Q: The target is a ResA-related thiol:disulfide oxidoreductase from Brachybacterium, or possibly one domain of it: MEIPPEVRAAPLEVRGTTYSGDDFDSAALRGAPLVINVWYASCPPCRVEAPALKAVHADYGPPGVEFVGVNTRDKAGPAAAFEETFGITYPSIPDPDGAVIASMDGSVSPNAVPTTLILDAEGRVAARITNAADQSTLESLLDAVLEEGA

The starting design is a 72-residue minibinder: DKLEKDIRKLIKFIEHYLTARKDLEEKLEERARGNLSEKERKEIEKYIKFYRLILEELEEDIVETIEKIASQ

Predicted structure:
Amino acid sequence: MEIPPEVRAAPLEVRGTTYSGDDFDSAALRGAPLVINVWYASCPPCRVEAPALKAVHADYGPPGVEFVGVNTRDKAGPAAAFEETFGITYPSIPDPDGAVIASMDGSVSPNAVPTTLILDAEGRVAARITNAADQSTLESLLDAVLEEGA
Amino acid sequence: DKLEKDIRKLIKFIEHYLTARKDLEEKLEERARGNLSEKERKEIEKYIKFYRLILEELEEDIVETIEKIASQ
């Protein structure tokens, strides 16, 4: 679902401590689009989409587009094994209690994993992908959001 | 509705378990065939480690969900 700029809701804030112990705050990343990927390791469509997320992160990633995962259930071990196996190098926030998802003001259903949000440079939700994301869809949405900022 | 939600969650965990177990078996067969470069062997070992970890996680989730259902 793609959302036109004139009807986007208020900026979304995503905050938490990543698996590596770093603080993450999406408000500090205004000025660039942000990809938020909601996932967990035992989720088969999360594994299906991982190559696309890896490729898009390699092509679009910082300093251009920022990326963060929100992991809904895994302890650090399974999450790290997923990341190593599928080549994911952007950070993820563990959210087993659902507090981070709940703070997203209904932009993500806890039962709709995977979900990928694309925030524009002002932090507003510009697109939502439910189910496995593919590379061409991600690229088209990111190109559109990047063009808005140009 | 709580019971139905927990049963649906259990069904999902079992489906994910069977999928991961099948994928693990395929990697174990690939390893057993041999004729692998060191790079290929290391790659297969990564998948095997990953699948074993998520199978352990799923086993815990299945047991916990069954206990939750039984306590209702």

Where do the two meet?

A: All structures and binding outcomes here are computed estimates, and none has been measured. The site includes the target's loop residues Y40 to C43 and R73 to K75, its helical residues P44 and R47, and a helical stretch from G77 to F86.

From the binder's first helix, H16 and T19 lie against the target's P44, and D23 forms a salt bridge with its R47. The binder's second helix supplies the rest. Its Y47 and F50 meet the target's T85, F86 and their neighbors, its I54 and L58 rest by the target's S42, and its E57 and D61 pair with the target's R73.

Q: The first round makes H16E, in the binder's first helix. What happens?

A: It is a predicted gain, and the edited design becomes the baseline. The histidine lies against the target's Y40 and P44 and hydrogen-bonds to the backbone of S42. Glutamate rests against the target's Y40 and S42 and hydrogen-bonds to both. A carboxylate is a good acceptor for hydroxyl groups like theirs, which may explain the gain. The binder's E57 also picks up a hydrogen bond to the backbone of the target's K75.

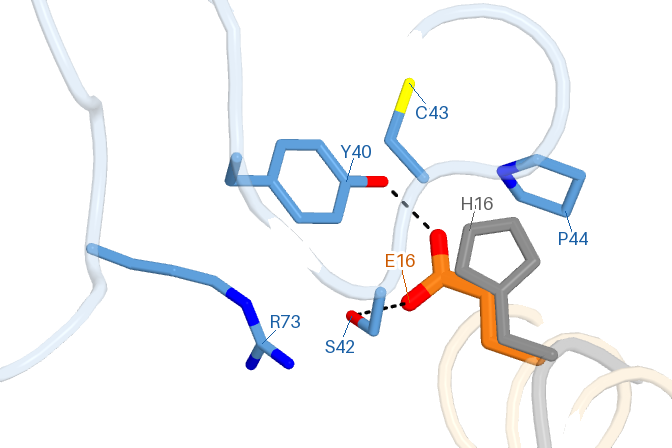
H16E is shown with the old side chain in gray, the new one in orange, and the target's Y40, S42, C43, P44 and R73 in blue. Only one of the repeated predictions is pictured each time, with dashes for its possible hydrogen bonds; only those that persist from model to model count as bonds in the text.

Q: What about reversing a charge in the second helix with E57R?

A: The ranking is about the same, so E57 stays. The glutamate touches the target's P78 and bonds to the K75 backbone, but it sits near D74, another negative charge. Arginine removes that mismatch yet only grazes P78, while the binder's Y51 settles against the target's R47. The relief and the lost contacts may cancel.

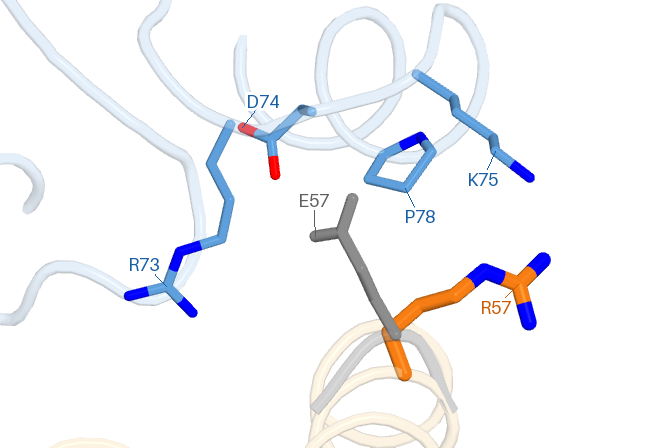
E57R is shown with the target's R73, D74, K75 and P78.

Q: And Y51F, which removes a hydroxyl?

A: No real change is predicted, and tyrosine remains. In this baseline either ring only brushes the target's R47, so the hydroxyl seems to contribute little.

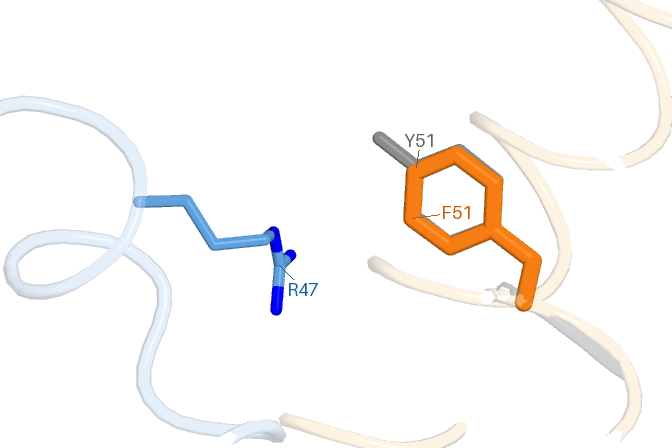
Y51F is shown beside the target's R47.

Q: How does F13L fare in the first helix?

A: It ranks level with the baseline and is not kept. Phenylalanine leans on the target's R73, whereas the smaller leucine hardly reaches it. The binder's D61 also loses its salt bridge to that arginine, which suggests some tolerance at this edge of the site.

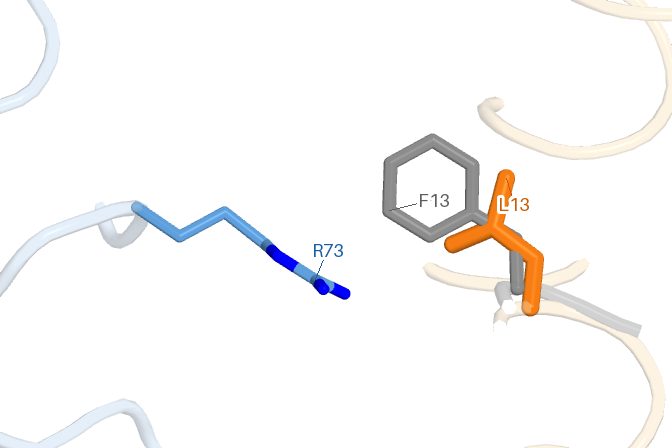
F13L is shown next to the target's R73.

Q: What does a short, neutral side chain do, in E57N?

A: It is expected neither to help nor to hurt, so the baseline stands. Asparagine sheds the charge near the target's D74, but it also gives up the K75 backbone bond and most of the contact with P78. Elsewhere, the binder's Y51 gains contact with the target's R47, and the binder's I54 loses contact with A41.

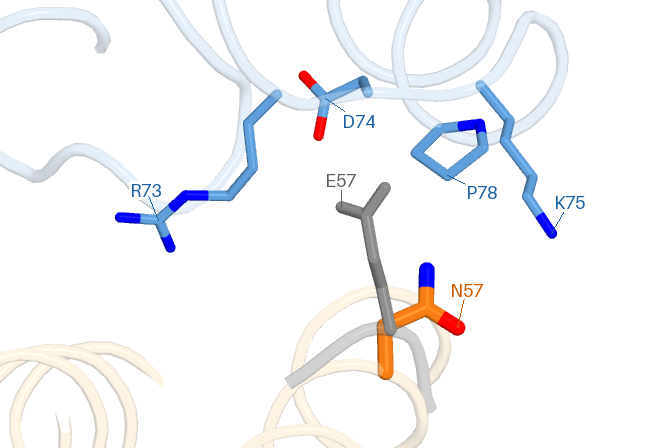
E57N is shown among the target's R73, D74, K75 and P78.

Q: How about L58N, from nonpolar to polar?

A: The prediction is essentially unchanged, and leucine stays. It rests on the target's S42, while asparagine hydrogen-bonds to S42 and R73, and the binder's E16 gains contact with the target's P44. Polar groups must give up water to form such bonds, which could be why they bring no net benefit.

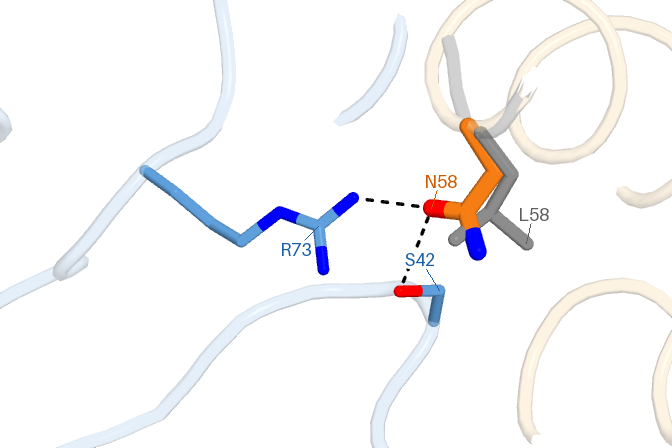
L58N is shown with the target's S42 and R73.

Q: And L58V at the same position?

A: It ties with the baseline and is set aside. Valine makes only glancing contact with the target's S42 and R73, and the binder's Y51 comes to rest on the target's R47. Since leucine, asparagine and valine fare alike, position 58 appears undemanding.

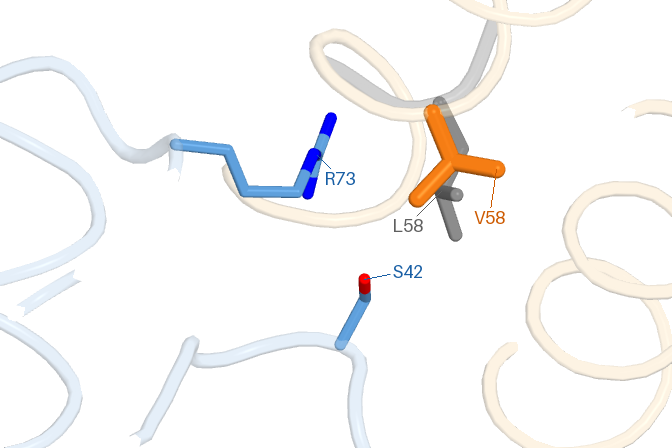
L58V is shown near the target's S42 and R73.

Q: What comes of F50L, in the second helix?

A: This edit is predicted to stabilize the complex, and it joins H16E in the baseline. Phenylalanine spans the target's A41, R47, A81, F82, T85 and F86. Leucine keeps only A81, F82 and T85, but the binder's Y51 now rests on the target's R47 and the binder's L53 on P78. One reading is that leucine still fills this largely nonpolar patch while letting the helix seat better than the rigid ring does.

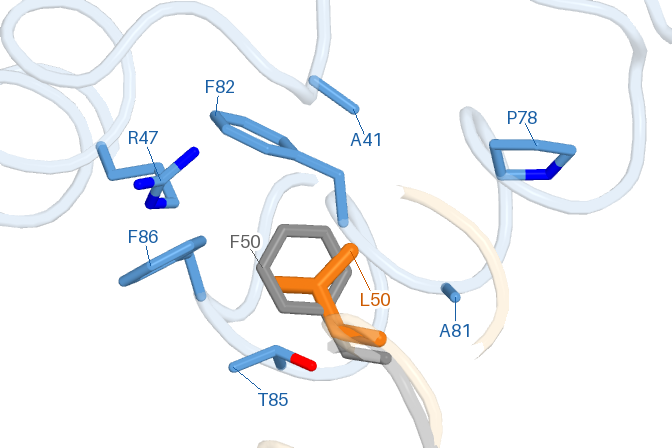
F50L is shown with the target's A41, R47, P78, A81, F82, T85 and F86.

Q: What does K46L do?

A: The ranking holds steady, and lysine is retained. Both side chains lie against the target's E84 and T85, and the backbone hydrogen bond to T85 persists. Leucine can apparently stand in for the lysine's hydrocarbon stem, so the charge seems to matter little.

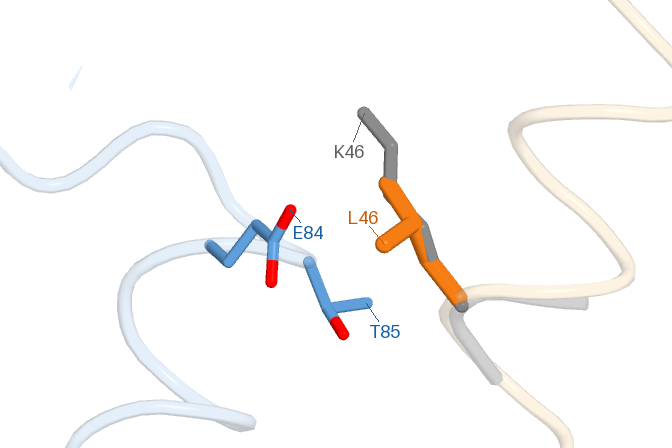
K46L is shown beside the target's E84 and T85.

Q: What about E57Q, which keeps the length but drops the charge?

A: There is no clear predicted gain or loss, so E57 remains. In this baseline the glutamate has a salt bridge to the target's R73, along with its awkward neighbor D74. Glutamine loses the bridge but hydrogen-bonds to D74, keeping the K75 backbone bond and the P78 contact. It looks like an even trade.

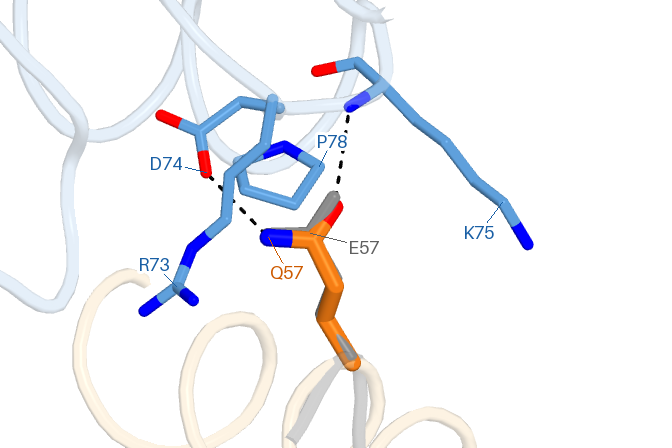
E57Q is shown with the target's R73, D74, K75 and P78.

Q: How does the binder take the charge reversal E43K?

A: It ranks about where the baseline does and is not carried forward. Glutamate scarcely touches the target's T85, and lysine adds a hydrogen bond to that residue's backbone. A flexible side chain bonding at the rim, in competition with water, may be worth little.

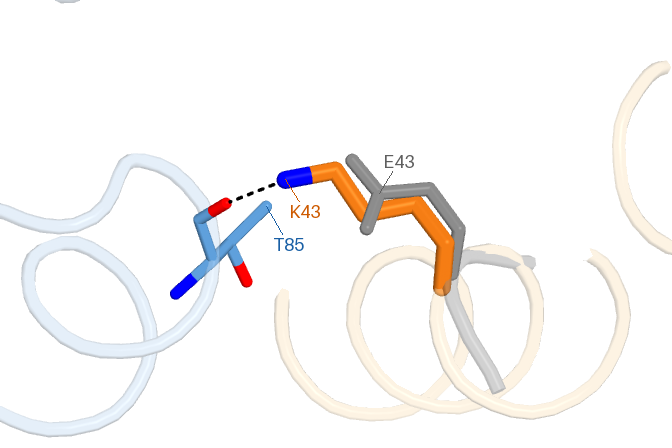
E43K is shown next to the target's T85.

Q: And L53M, one nonpolar residue for another?

A: The predicted effect is neutral, leaving leucine in place. Leucine covers the target's P78, and the longer methionine extends to G77 as well. Both suit the proline's nonpolar ring, and the extra reach brings no evident benefit.

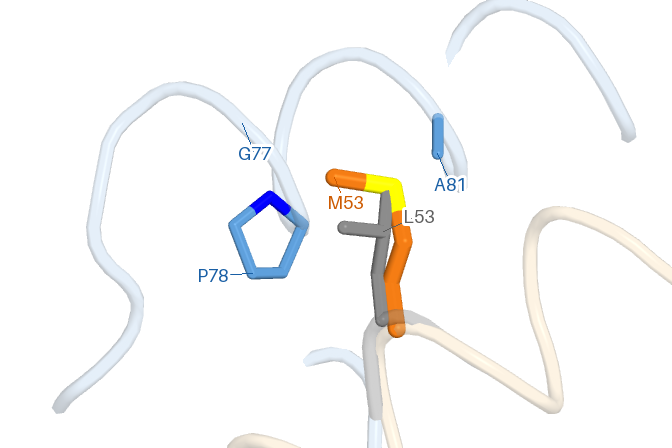
L53M is shown with the target's G77, P78 and A81.

Q: What happens with I54F?

A: That is a large predicted loss, and isoleucine stays. It sits against the target's A41 and S42, but with phenylalanine the complex has no reliably predicted arrangement, so new contacts cannot be described. Plausibly the ring is too bulky for a spot so close to the target's loop.

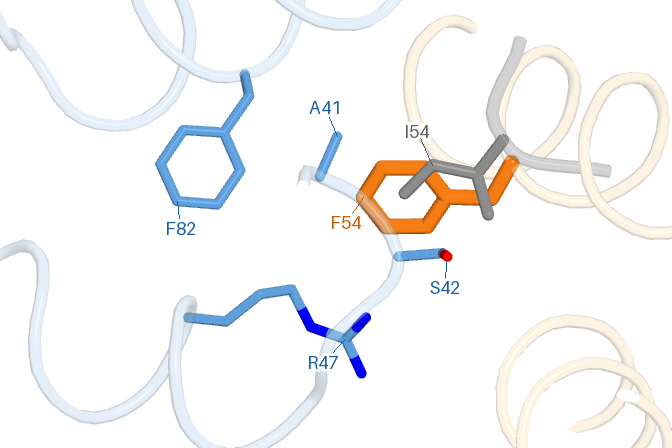
I54F is shown with the target's A41, S42, R47 and F82.

Q: How does L50V compare?

A: It ranks far lower, so the baseline keeps L50. Valine touches the target's A81, F82 and T85 just as leucine does, so the contacts alone do not explain the drop. Valine is shorter than both leucine and phenylalanine and may underfill the space. Its branching next to the backbone also suits a helix less well.

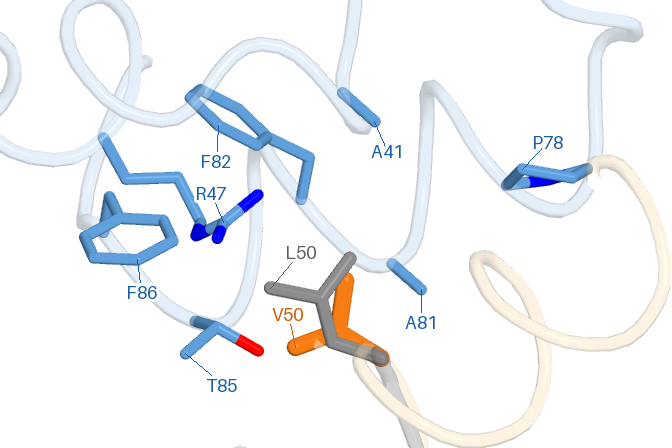
L50V is shown with the target's A41, R47, P78, A81, F82, T85 and F86.

Q: What about adding a hydroxyl with F13Y?

A: The prediction hardly moves, and phenylalanine stays. In this baseline its ring only skims the target's R73, while tyrosine lies more fully against it. As with leucine earlier, the amount of contact here seems to make little difference.

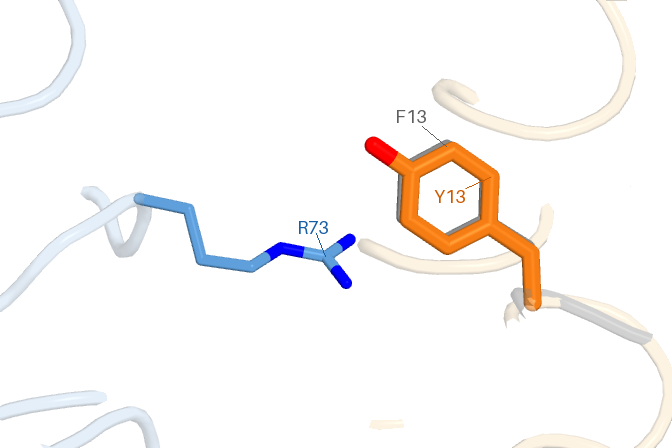
F13Y is shown beside the target's R73.

Q: What does E60N do in the second helix?

A: It comes out even, and the baseline is unchanged. Glutamate forms a salt bridge with the target's K75, whereas asparagine has no lasting contact with the target. The bridge appears dispensable, perhaps because water screens it.

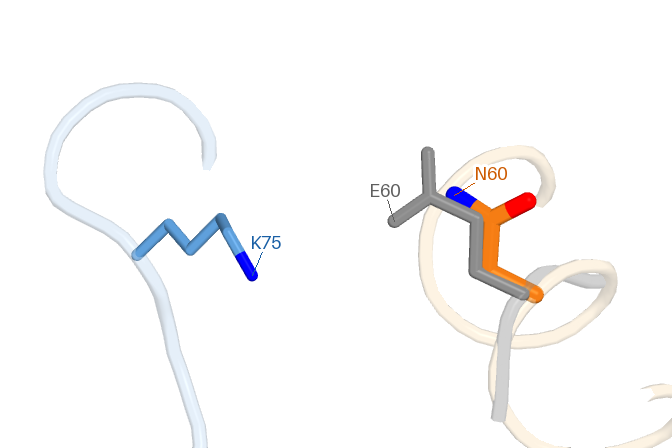
E60N is shown near the target's K75.

Q: And K49R, which keeps the positive charge?

A: It ranks on a par with the baseline and is not adopted. Lysine only just reaches the target's E84, while arginine forms a salt bridge with it. This mirrors the previous round, where removing a bridge has as little predicted effect as adding one here.

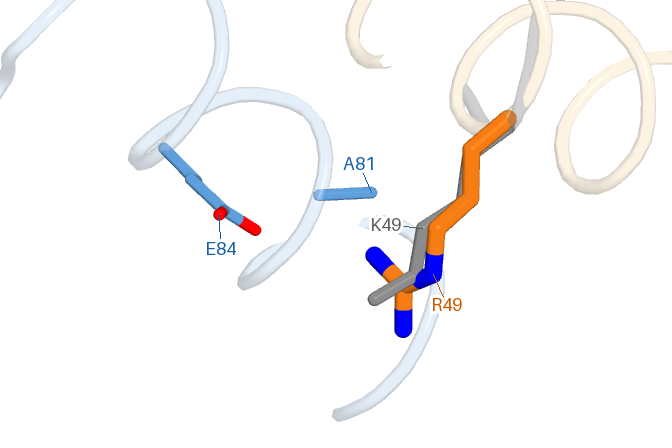
K49R is shown with the target's A81 and E84.

Q: How does Y51E turn out?

A: It is expected to hurt, so tyrosine stays. The ring lies against the target's R47, and glutamate replaces that contact with a salt bridge. The arginine already has a partner in the binder's D23, so another acid may add less than the ring's flat surface provides.

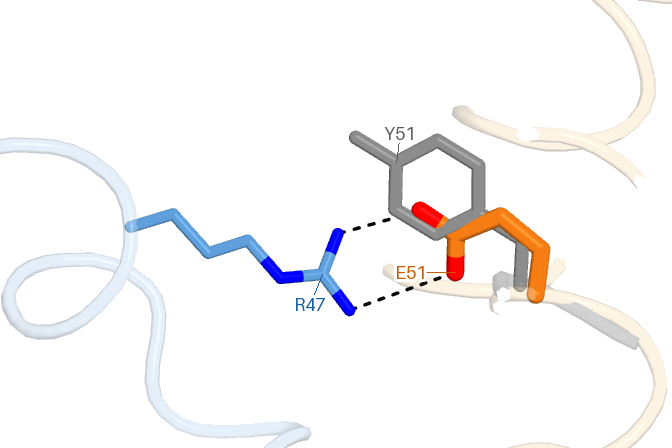
Y51E is shown beside the target's R47.

Q: And a larger ring, Y51W?

A: It is predicted to destabilize the complex greatly, and it is dropped. Tryptophan still rests on the target's R47, but the binder's E16 no longer lies against the target's S42, nor its K46 against T85. Losses on both helices suggest that the bigger ring shifts the whole binder. Together with the phenylalanine and glutamate results, this points to a preference for a single aromatic ring.

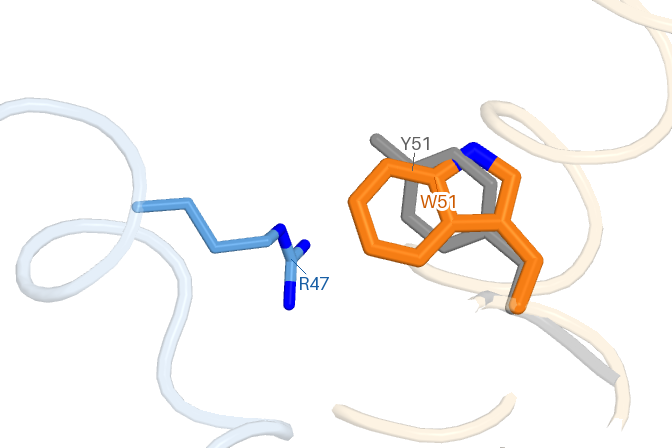
Y51W is shown next to the target's R47.

Q: Which design ranks best overall?

A: The one carrying H16E+F50L, which ranks higher than the start and has a confidently predicted interface: DKLEKDIRKLIKFIEEYLTARKDLEEKLEERARGNLSEKERKEIEKYIKLYRLILEELEEDIVETIEKIASQ

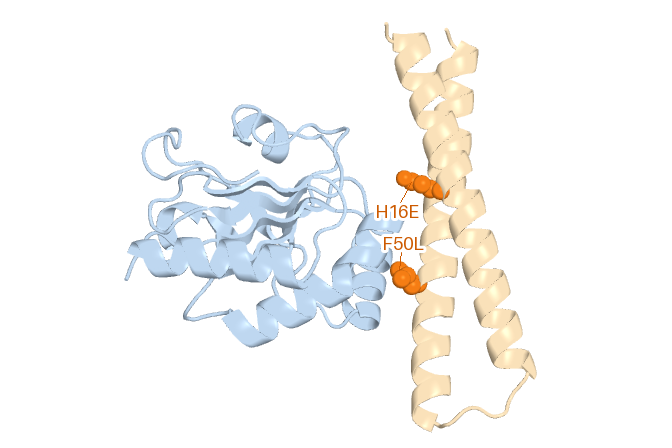
The whole final complex is shown with the target in pale blue, the binder in pale orange, and the side chains that differ from the start as orange spheres.

Q: So what does this target want from a binder?

A: The predictions favor a hydrogen-bond acceptor, glutamate, at binder position 16, facing the target's Y40 and S42. They also favor closely fitted side chains along the second helix. Position 50 does best with leucine against the target's A81, F82 and T85. Position 54 prefers isoleucine to phenylalanine against A41 and S42, and position 51 suits a single aromatic ring beside R47. The binder's T19, D23, Y47 and D61 also touch the target, but they are never edited, so their importance is untested.

Binder positions 13, 43, 46, 49, 53, 57, 58 and 60 tolerate the edits tried, and extra hydrogen bonds or salt bridges there bring no predicted gain. The things to avoid are an acid at 51 and, above all, apparent mismatches of size: valine at 50, tryptophan at 51 and phenylalanine at 54.